Designing a minibinder against a UspA domain-containing protein

The chemical problem at this site is that greasy and acidic side chains sit side by side, much of the surface being loop. A binder has to cover leucine, valine and methionine while accommodating nearby carboxylates and exposed backbone. The target is a UspA domain-containing protein from a Paracoccaceae bacterium, possibly one domain of a longer chain, and the binder is a helical miniprotein of 94 residues. All structures and effects described here are computed, not measured.

Target sequence: MSGGITHILCGVDGSPAACIAAERAAGLAVALGARLSFVAVARSGTPDPALAGYMRDEGIGEEPVPLLPEGAESCLATALSRAADAGYTGAVRLVRTGKVALTLISVADEIGADTIAIGRHRHSGLRRTVVGSVAQEIADRTSLTILSCCC

Starting binder: SPLAIRLSQMTKKELFRYMDRESDKLYRRLRKRYKVKPSKRKRLRRLVKKYVVWGSLFLVLIGYGPFADPDNKRRAKRKKKEALRDLRRFLRSQ

Predicted structure:
């Protein structure tokens, strides 16, 4: 038992910070021989507003399915391509619905991940205190290793 | 499926435009083939739209591959089948 990082779960939302986190998580997985899993989280209880509006305007009253955040697939493609160049293949890819922090913790428990990697967005000025709230929520609720990647 | 991959990579705007176009094409074909009367054409248009929308969302989820939750794939597939069944029932009544 290494007692360290053996299974990394990385959250992706298509942002530049998430793309950096995905690439770094892939690099660590290669370097450590760890398993790598990605999860894209669609917001809980809220269908994609644009899709929901479209369906309502067309007279379809049923709830839509979640869509991946725009940019999430390109971020993953870049990170996986770099991992493949270094010999890593077979990353698990998941989509879940829910609040980001709670969903990441729940998925980590489900798949046996010991590490959660996430991107951290920076805000300038008065909104700086909101930056990193997902990382803080995870840290407050679990003892898993957290890799928080700032762009 | 090349189509599924293509749809899964579209922006929302592109996807909506695709669904509108495919819905219009199928509506026109069915309207002509079944000689649907003007008074019934709004119903046909809605049934076709529902079928195209759920069929397209199913393909998007297929294109996501391992990213898609199996429950969402199953639900989209079921809704597509229901929409097709409703559309076929309507066409038989014409």
């Amino acid at each position: 038992m290494s007692g360290g990082i053996t299974h990394i779960l990385c959250g992706v939302d298509g942002s530049p910070a998430a793309c950096i986190a995905a690439e770094r998580a892939a690099g660590l997985a290669v370097a450590l021989g760890a398993r790598l899993s990605f999860v894209a989280v669609a917001r809980s209880g809220t269908p994609d507003p644009a899709l929901a509006g479209y369906m309502r305007d067309e007279g379809i009253g049923e709830e839509p399915v979640p869509l991946l955040p725009e940019g999430a697939e390109s971020c993953l493609a870049t990170a996986l391509s770099r991992a493949a160049d270094a010999g890593y293949t077979g990353a698990v890819r998941l989509v879940r619905t829910g609040k980001v922090a709670l969903t990441l913790i729940s998925v980590a428990d489900e798949i046996g991940a010991d590490t959660i990697a996430i991107g951290r967005h920076r805000h300038s000025g008065l909104r700086r205190t909101v930056v990193g709230s997902v990382a803080q929520e995870i840290a407050d609720r679990t003892s898993l290793t957290i890799l928080s990647c700032c762009c | 499926s090349p189509l599924a991959i293509r749809l899964s990579q579209m922006t929302k705007k592109e996807l909506f435009r695709y669904m509108d176009r495919e819905s219009d094409k199928l509506y026109r074909r069915l309207r002509k083939r079944y000689k649907v009367k003007p008074s019934k054409r709004k119903r046909l248009r809605r049934l076709v739209k529902k079928y195209v929308v759920w069929g397209s969302l199913f393909l998007v989820l297929i294109g996501y591959g391992p990213f898609a939750d199996p429950d969402n794939k199953r639900r989209a597939k079921r809704k597509k089948k229901e929409a097709l069944r409703d559309l076929r029932r309507f066409l038989r009544s014409q």

Every replacement is in the binder, and each mutant is compared with the parent sequence, meaning the best design so far. Residues belong to the binder unless marked as the target's.

The first mutant combines F16Y and Y64H. Phe16, in helix 2, rests against target Ala50, Leu51 and Tyr54, while Tyr64, in helix 3, contacts target Leu68 and hydrogen-bonds to its backbone. Predicted binding is reduced. No reliable complex emerges, but a hydroxyl may suit the nonpolar patch poorly, and histidine may fall short of the backbone.

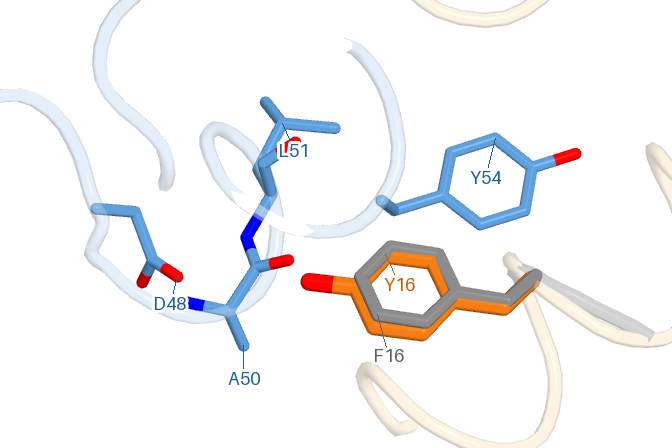
F16Y overlaid on the parent pose near target Ala50, Leu51 and Tyr54, with the old side chain gray, the new one orange and target residues blue. Each close-up shows one of several predicted models, with close polar atoms joined by dashes; the description keeps to bonds found in a majority of the models.

Next come T11N, V53W and W54Y. Loop residue Thr11 has no steady contact. In helix 3, Val53 touches target Met55 and Ile60, and Trp54 lies against target Met55 and Glu62, hydrogen-bonding to the latter. Predicted affinity falls sharply. The binder's placement is uncertain; swapping valine for so large a ring could crowd the interface.

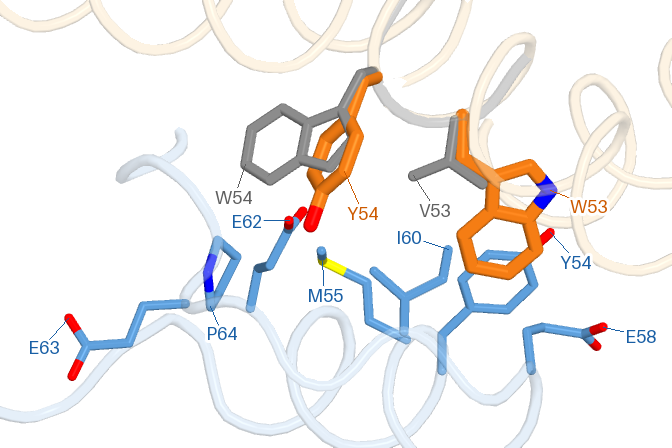
V53W and W54Y overlaid on the parent pose near target Met55, Ile60 and Glu62.

F16N with W54F alters the aromatics facing the target's Ala50 to Tyr54 patch and its Met55 and Glu62, respectively. This mutant ranks far lower, with no trustworthy docking. Asparagine gives up nonpolar surface and phenylalanine lacks the indole NH, so either could be responsible.

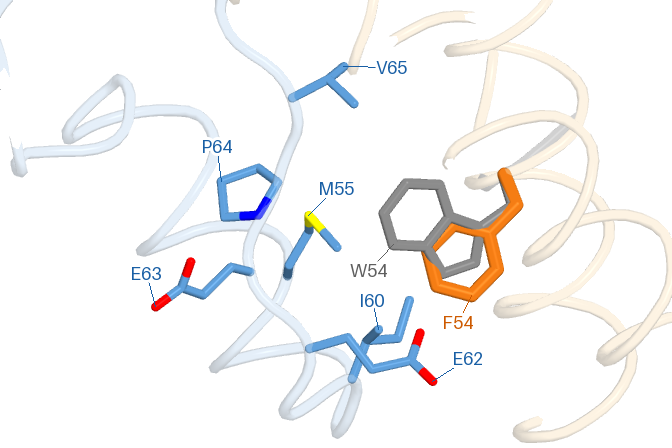
W54F overlaid on the parent pose beside target Met55, Ile60 and Glu62.

M19Y, F67Y and R75M come together. Met19 touches target Tyr54. Loop residue Phe67 contacts target Arg93 and pairs backbones with target Val95, and Arg75, in helix 4, hydrogen-bonds to the backbone of target Glu63 and Pro64. Predicted binding is reduced. Tyr19 keeps its contact, Tyr67 has no steady partner, and Met75 touches target Glu63 and Val65 without hydrogen bonding. Lys50 and Trp54 also let go of target Glu62, suggesting a loosened hold on the acidic loop.

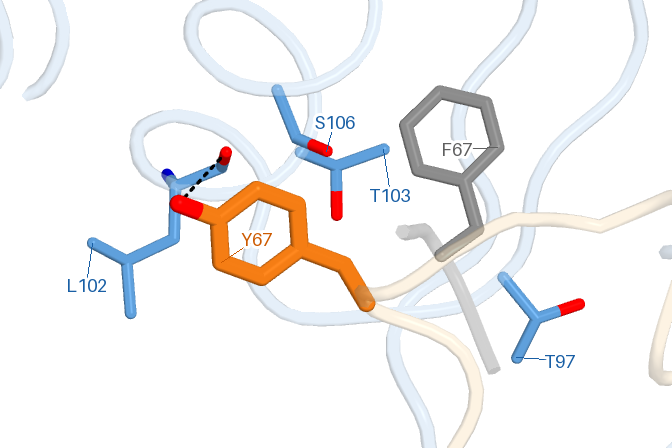
F67Y, with the old binder overlaid on the new pose, near target Thr97, Leu102 and Thr103.

V53M, Y64Q and F67Q change the valine against target Met55 and Ile60 and the rings against target Leu68 and Arg93. The mutant ranks lower. Its position cannot be established, though two flexible amides may be poor substitutes for flat aromatic faces.

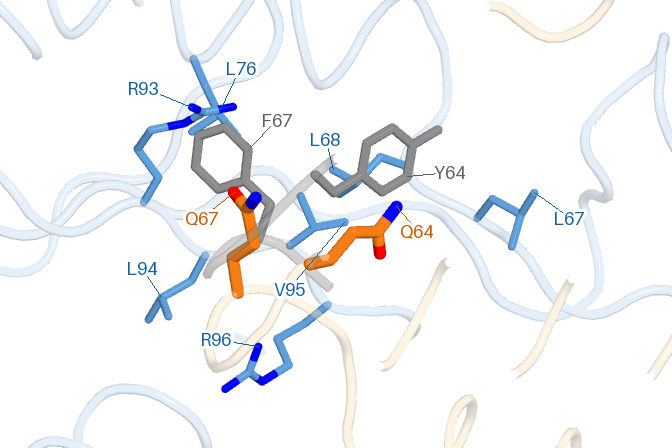
Y64Q and F67Q near target Leu68, Arg93 and Val95.

W54K and Y64I replace the rings that hydrogen-bond to target Glu62 and the backbone of target Leu68. Predicted affinity drops steeply, and the docking is unresolved. Lysine might seem a good match for glutamate, but it would cover target Met55 less well, and isoleucine's side chain cannot hydrogen-bond.

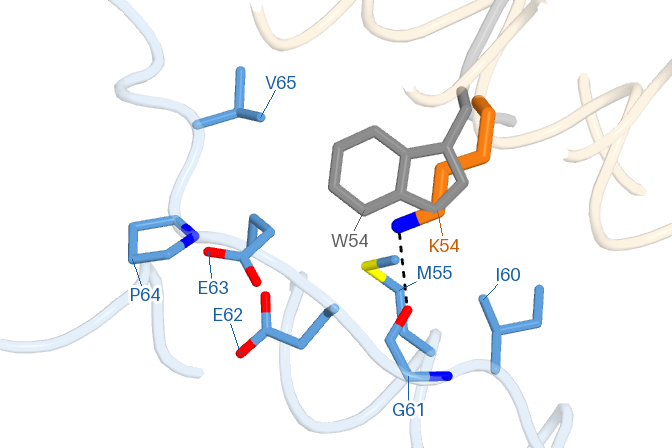
W54K beside target Met55, Ile60 and Glu62.

Another mutant carries S8Y, F16W and L61K. Ser8, in helix 1, has no steady partner, Phe16 sits on the patch around target Leu51, and Leu61, in helix 3, touches target Val65. Predicted binding is greatly reduced. With no dependable structure, excess bulk at 16 and a charge against valine are only plausible causes.

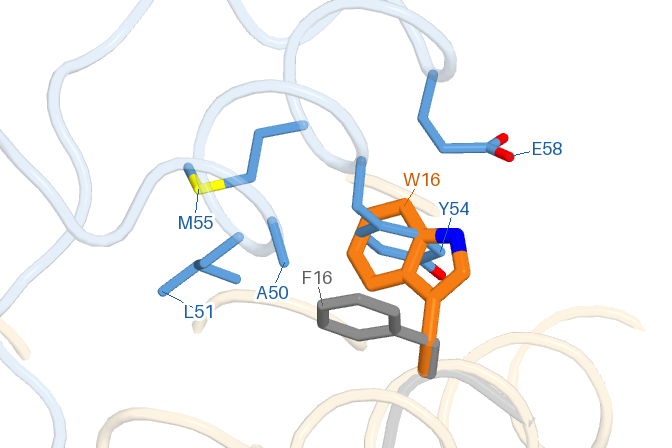
F16W overlaid on the parent pose near target Ala50, Leu51 and Tyr54.

F67H and K79R change the ring beside target Arg93 and the helix 4 lysine that forms a salt bridge with target Glu62. Predicted binding is improved, and both replacements enter the parent sequence. His67 trades the old contacts for a backbone hydrogen bond to target Arg96, Arg79 touches target Glu62 without a salt bridge, and Tyr64 gains target Val95. The binder may now sit better along the target's strand, although neither replacement is isolated.

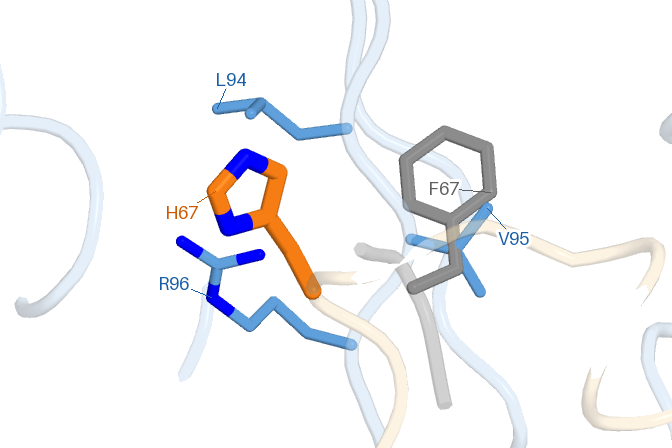
F67H, with the old binder overlaid on the new pose, beside target Leu94, Val95 and Arg96.

R75A and R79Y remove the arginines that hold the target's Glu63 and Pro64 backbone and touch its Glu62. Predicted affinity falls a long way. The binder shifts: Ala75 makes no steady contact, Tyr79 lies against target Glu63 and Pro64, and Lys12 loses its contacts with target Leu67, Leu68 and Glu70. Arg75 may be what keeps the loop in register.

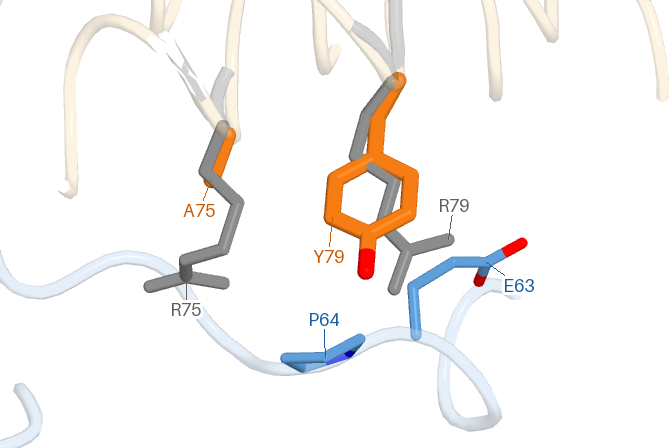
R75A and R79Y, with the old binder overlaid on the new pose, near target Glu63 and Pro64.

F16M, D69N and N72K alter the contact with the target's Leu51 patch, a loop aspartate touching target Thr97, and a helix 4 asparagine against target Val65 and Pro66. The result ranks far lower. No convincing complex is available to explain it, though lysine may be too long for position 72.

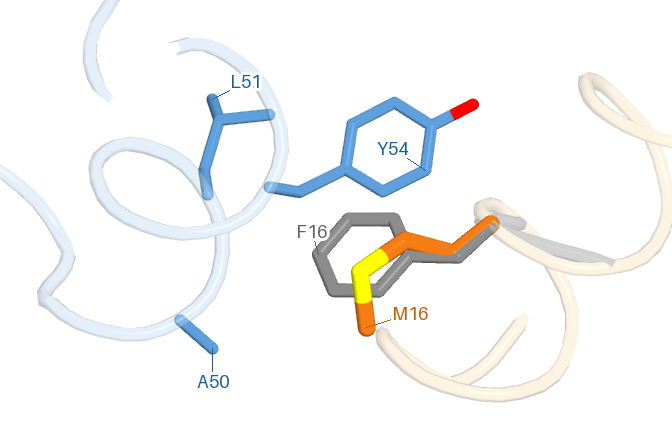
F16M overlaid on the parent pose near target Ala50, Leu51 and Tyr54.

Y64R is paired with N72D. Tyr64 now touches target Leu67, Leu68 and Val95 and retains its backbone hydrogen bond, while Asn72 touches target Val65 and Pro66. Predicted binding is reduced. Arg64 hydrogen-bonds to the backbone of target Pro66 and Leu67 but misses target Val95, and Asp72 keeps only the proline. Lys12 and His67 lose hydrogen bonds too, so the new bonds apparently do not repay the disturbance.

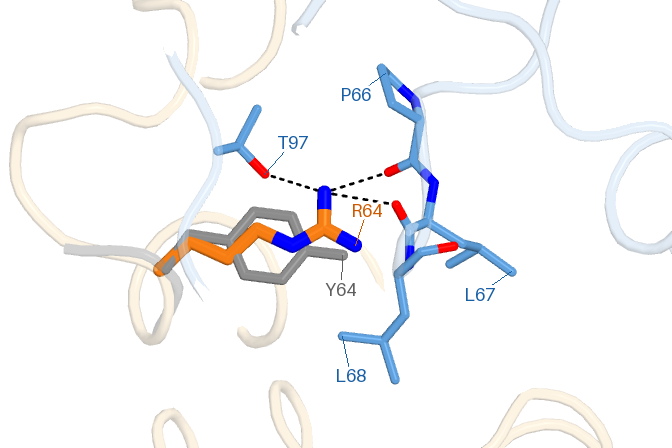
Y64R, with the old binder overlaid on the new pose, near target Pro66, Leu67 and Leu68.

In the mutant with L15Q, D20W and N72P, the original Leu15 grazes target Leu67, Asp20 hydrogen-bonds to target Tyr54 near target Glu58, and Asn72 meets target Val65 and Pro66. Predicted affinity falls heavily, leaving no credible binding mode. Any relief of repulsion from Glu58 is perhaps outweighed by the lost hydrogen bond or by proline distorting helix 4.

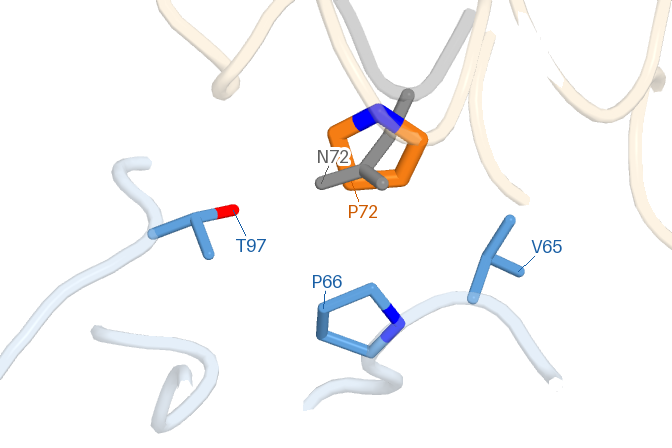
N72P overlaid on the parent pose near target Val65, Pro66 and Thr97.

K12H comes with V53M. Lys12, in helix 2, forms salt bridges with target Asp48 and Glu70 and contacts target Leu67 and Leu68; Val53 here touches target Tyr54 and Ile60. This pair ranks lower. His12 keeps the loop contacts but neither salt bridge. Met53 adds target Met55, yet Lys49 and His67 lose their hydrogen bonds to target Tyr54 and Arg96. Lost charge or extra bulk could explain the outcome.

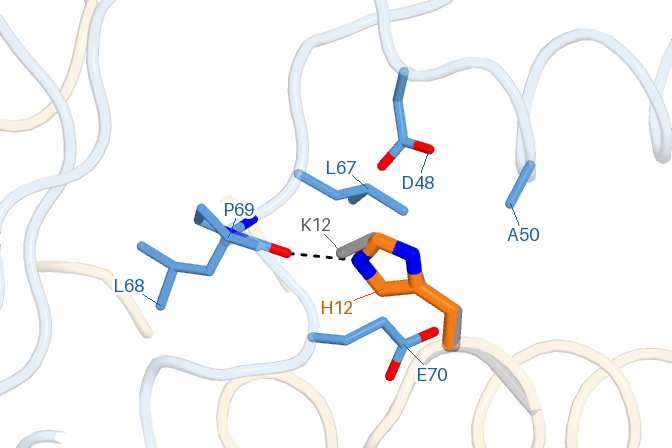
K12H, with the old binder overlaid on the new pose, near target Asp48, Leu67 and Glu70.

F16L, V60I and R79Y change the ring on the target's Leu51 patch, a helix 3 valine brushing target Leu67, and the arginine against target Glu62. Predicted affinity rises strongly, and all three join the parent sequence. Each new side chain keeps its predecessor's partners. Asp20 settles against target Tyr54, Val53 reaches target Met55, and Tyr64 adds a backbone hydrogen bond to target Arg93, though Lys12 loses its salt bridge to target Asp48. Compact leucine may let the helices seat more closely, but the credit cannot be divided. Tyr79 is evidently tolerated here, which strengthens the suspicion against R75A earlier.

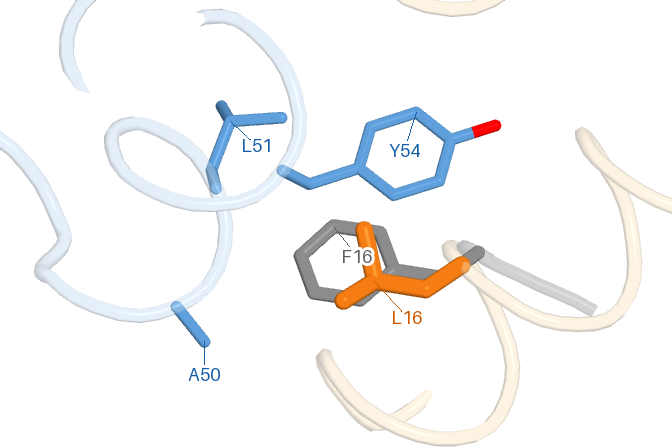
F16L against target Ala50, Leu51 and Tyr54.

K49L and I60A replace two helix 3 residues: a lysine that hydrogen-bonds to target Tyr54 and forms a salt bridge with target Glu58, and the isoleucine skimming target Leu67. Predicted binding is much reduced, and the arrangement becomes uncertain. Leucine can make neither polar interaction, and alanine may leave a gap.

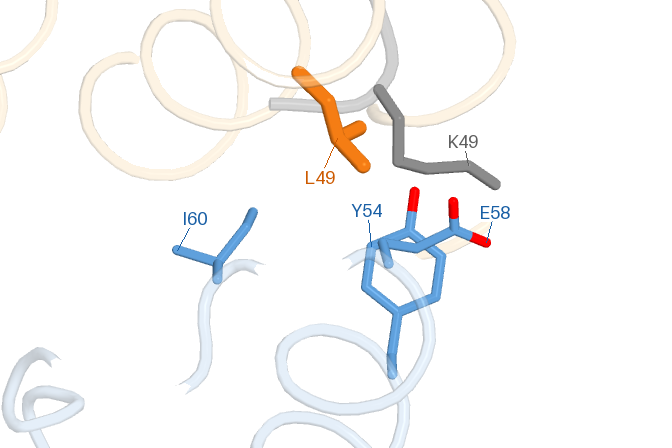
K49L near target Tyr54, Glu58 and Ile60.

L61F, G63S and Y79K alter the leucine on target Val65, a helix 3 glycine just reaching target Arg93, and the tyrosine on target Glu62. The mutant ranks far lower. Those contacts persist and Lys79 restores a salt bridge, but Tyr64 loses its backbone bond to target Arg93. Added bulk may nudge helix 3, although the contacts hardly explain so large a drop.

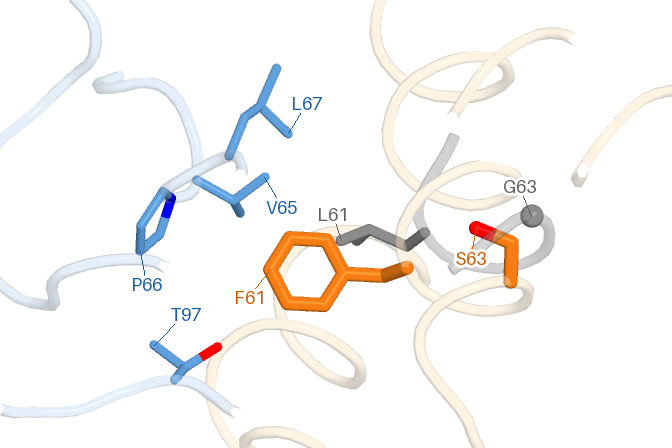
L61F and G63S near target Val65, Pro66 and Leu67.

R46H, L57V and G65Y affect an arginine lightly touching target Gly59, a helix 3 leucine against target Leu51 and Val65, and a loop glycine without steady contacts. Predicted affinity falls sharply. No firm model results; valine may be too short to span both partners, or the loop may need glycine's flexibility.

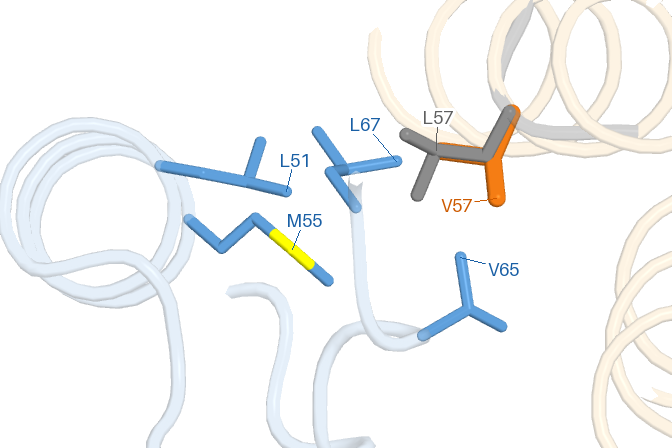
L57V overlaid on the parent pose near target Leu51, Met55 and Val65.

The best design overall carries F16L, V60I, F67H and K79Y relative to the start. It ranks far higher, and its interface is predicted with confidence.

Final binder: SPLAIRLSQMTKKELLRYMDRESDKLYRRLRKRYKVKPSKRKRLRRLVKKYVVWGSLFLILIGYGPHADPDNKRRAKRYKKEALRDLRRFLRSQ

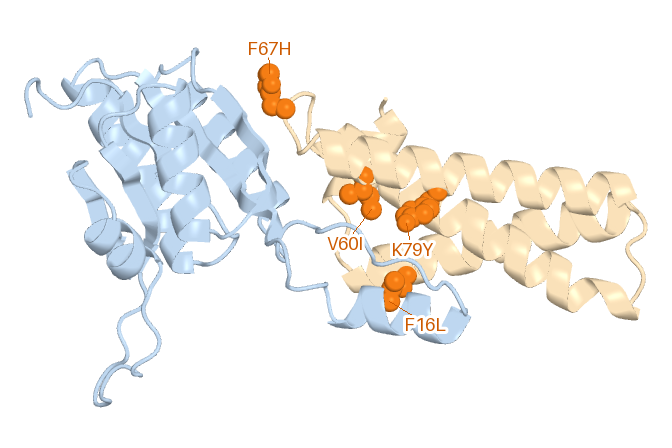
The final complex, with the target pale blue, the binder pale orange and the side chains that differ from the start as orange spheres.

Since every mutant combines replacements, preferences at single positions remain inferences. The predictions favor a closely fitted nonpolar center: Leu16 on target Ala50, Leu51 and Tyr54, Val53 and Trp54 on target Met55, and Leu57 and Leu61 on target Val65. Tyr64 supplies both a ring and hydrogen bonds where the target's loop meets its strand, with histidine favored at nearby position 67.

Around that center, the predictions favor Lys12 and Arg75 holding the target's loop backbone, a small neutral Asn72 by target Pro66, Asp20 and Lys49 bonding to target Tyr54, and Lys49 and Lys50 pairing with target Glu58 and Glu62. Not every acid needs another positive charge, since the best design has tyrosine at 79. The predictions argue against bulkier or polar side chains in the nonpolar center, against replacing Trp54 or Tyr64, and against removing the hydrogen-bond donors at 49 and 75.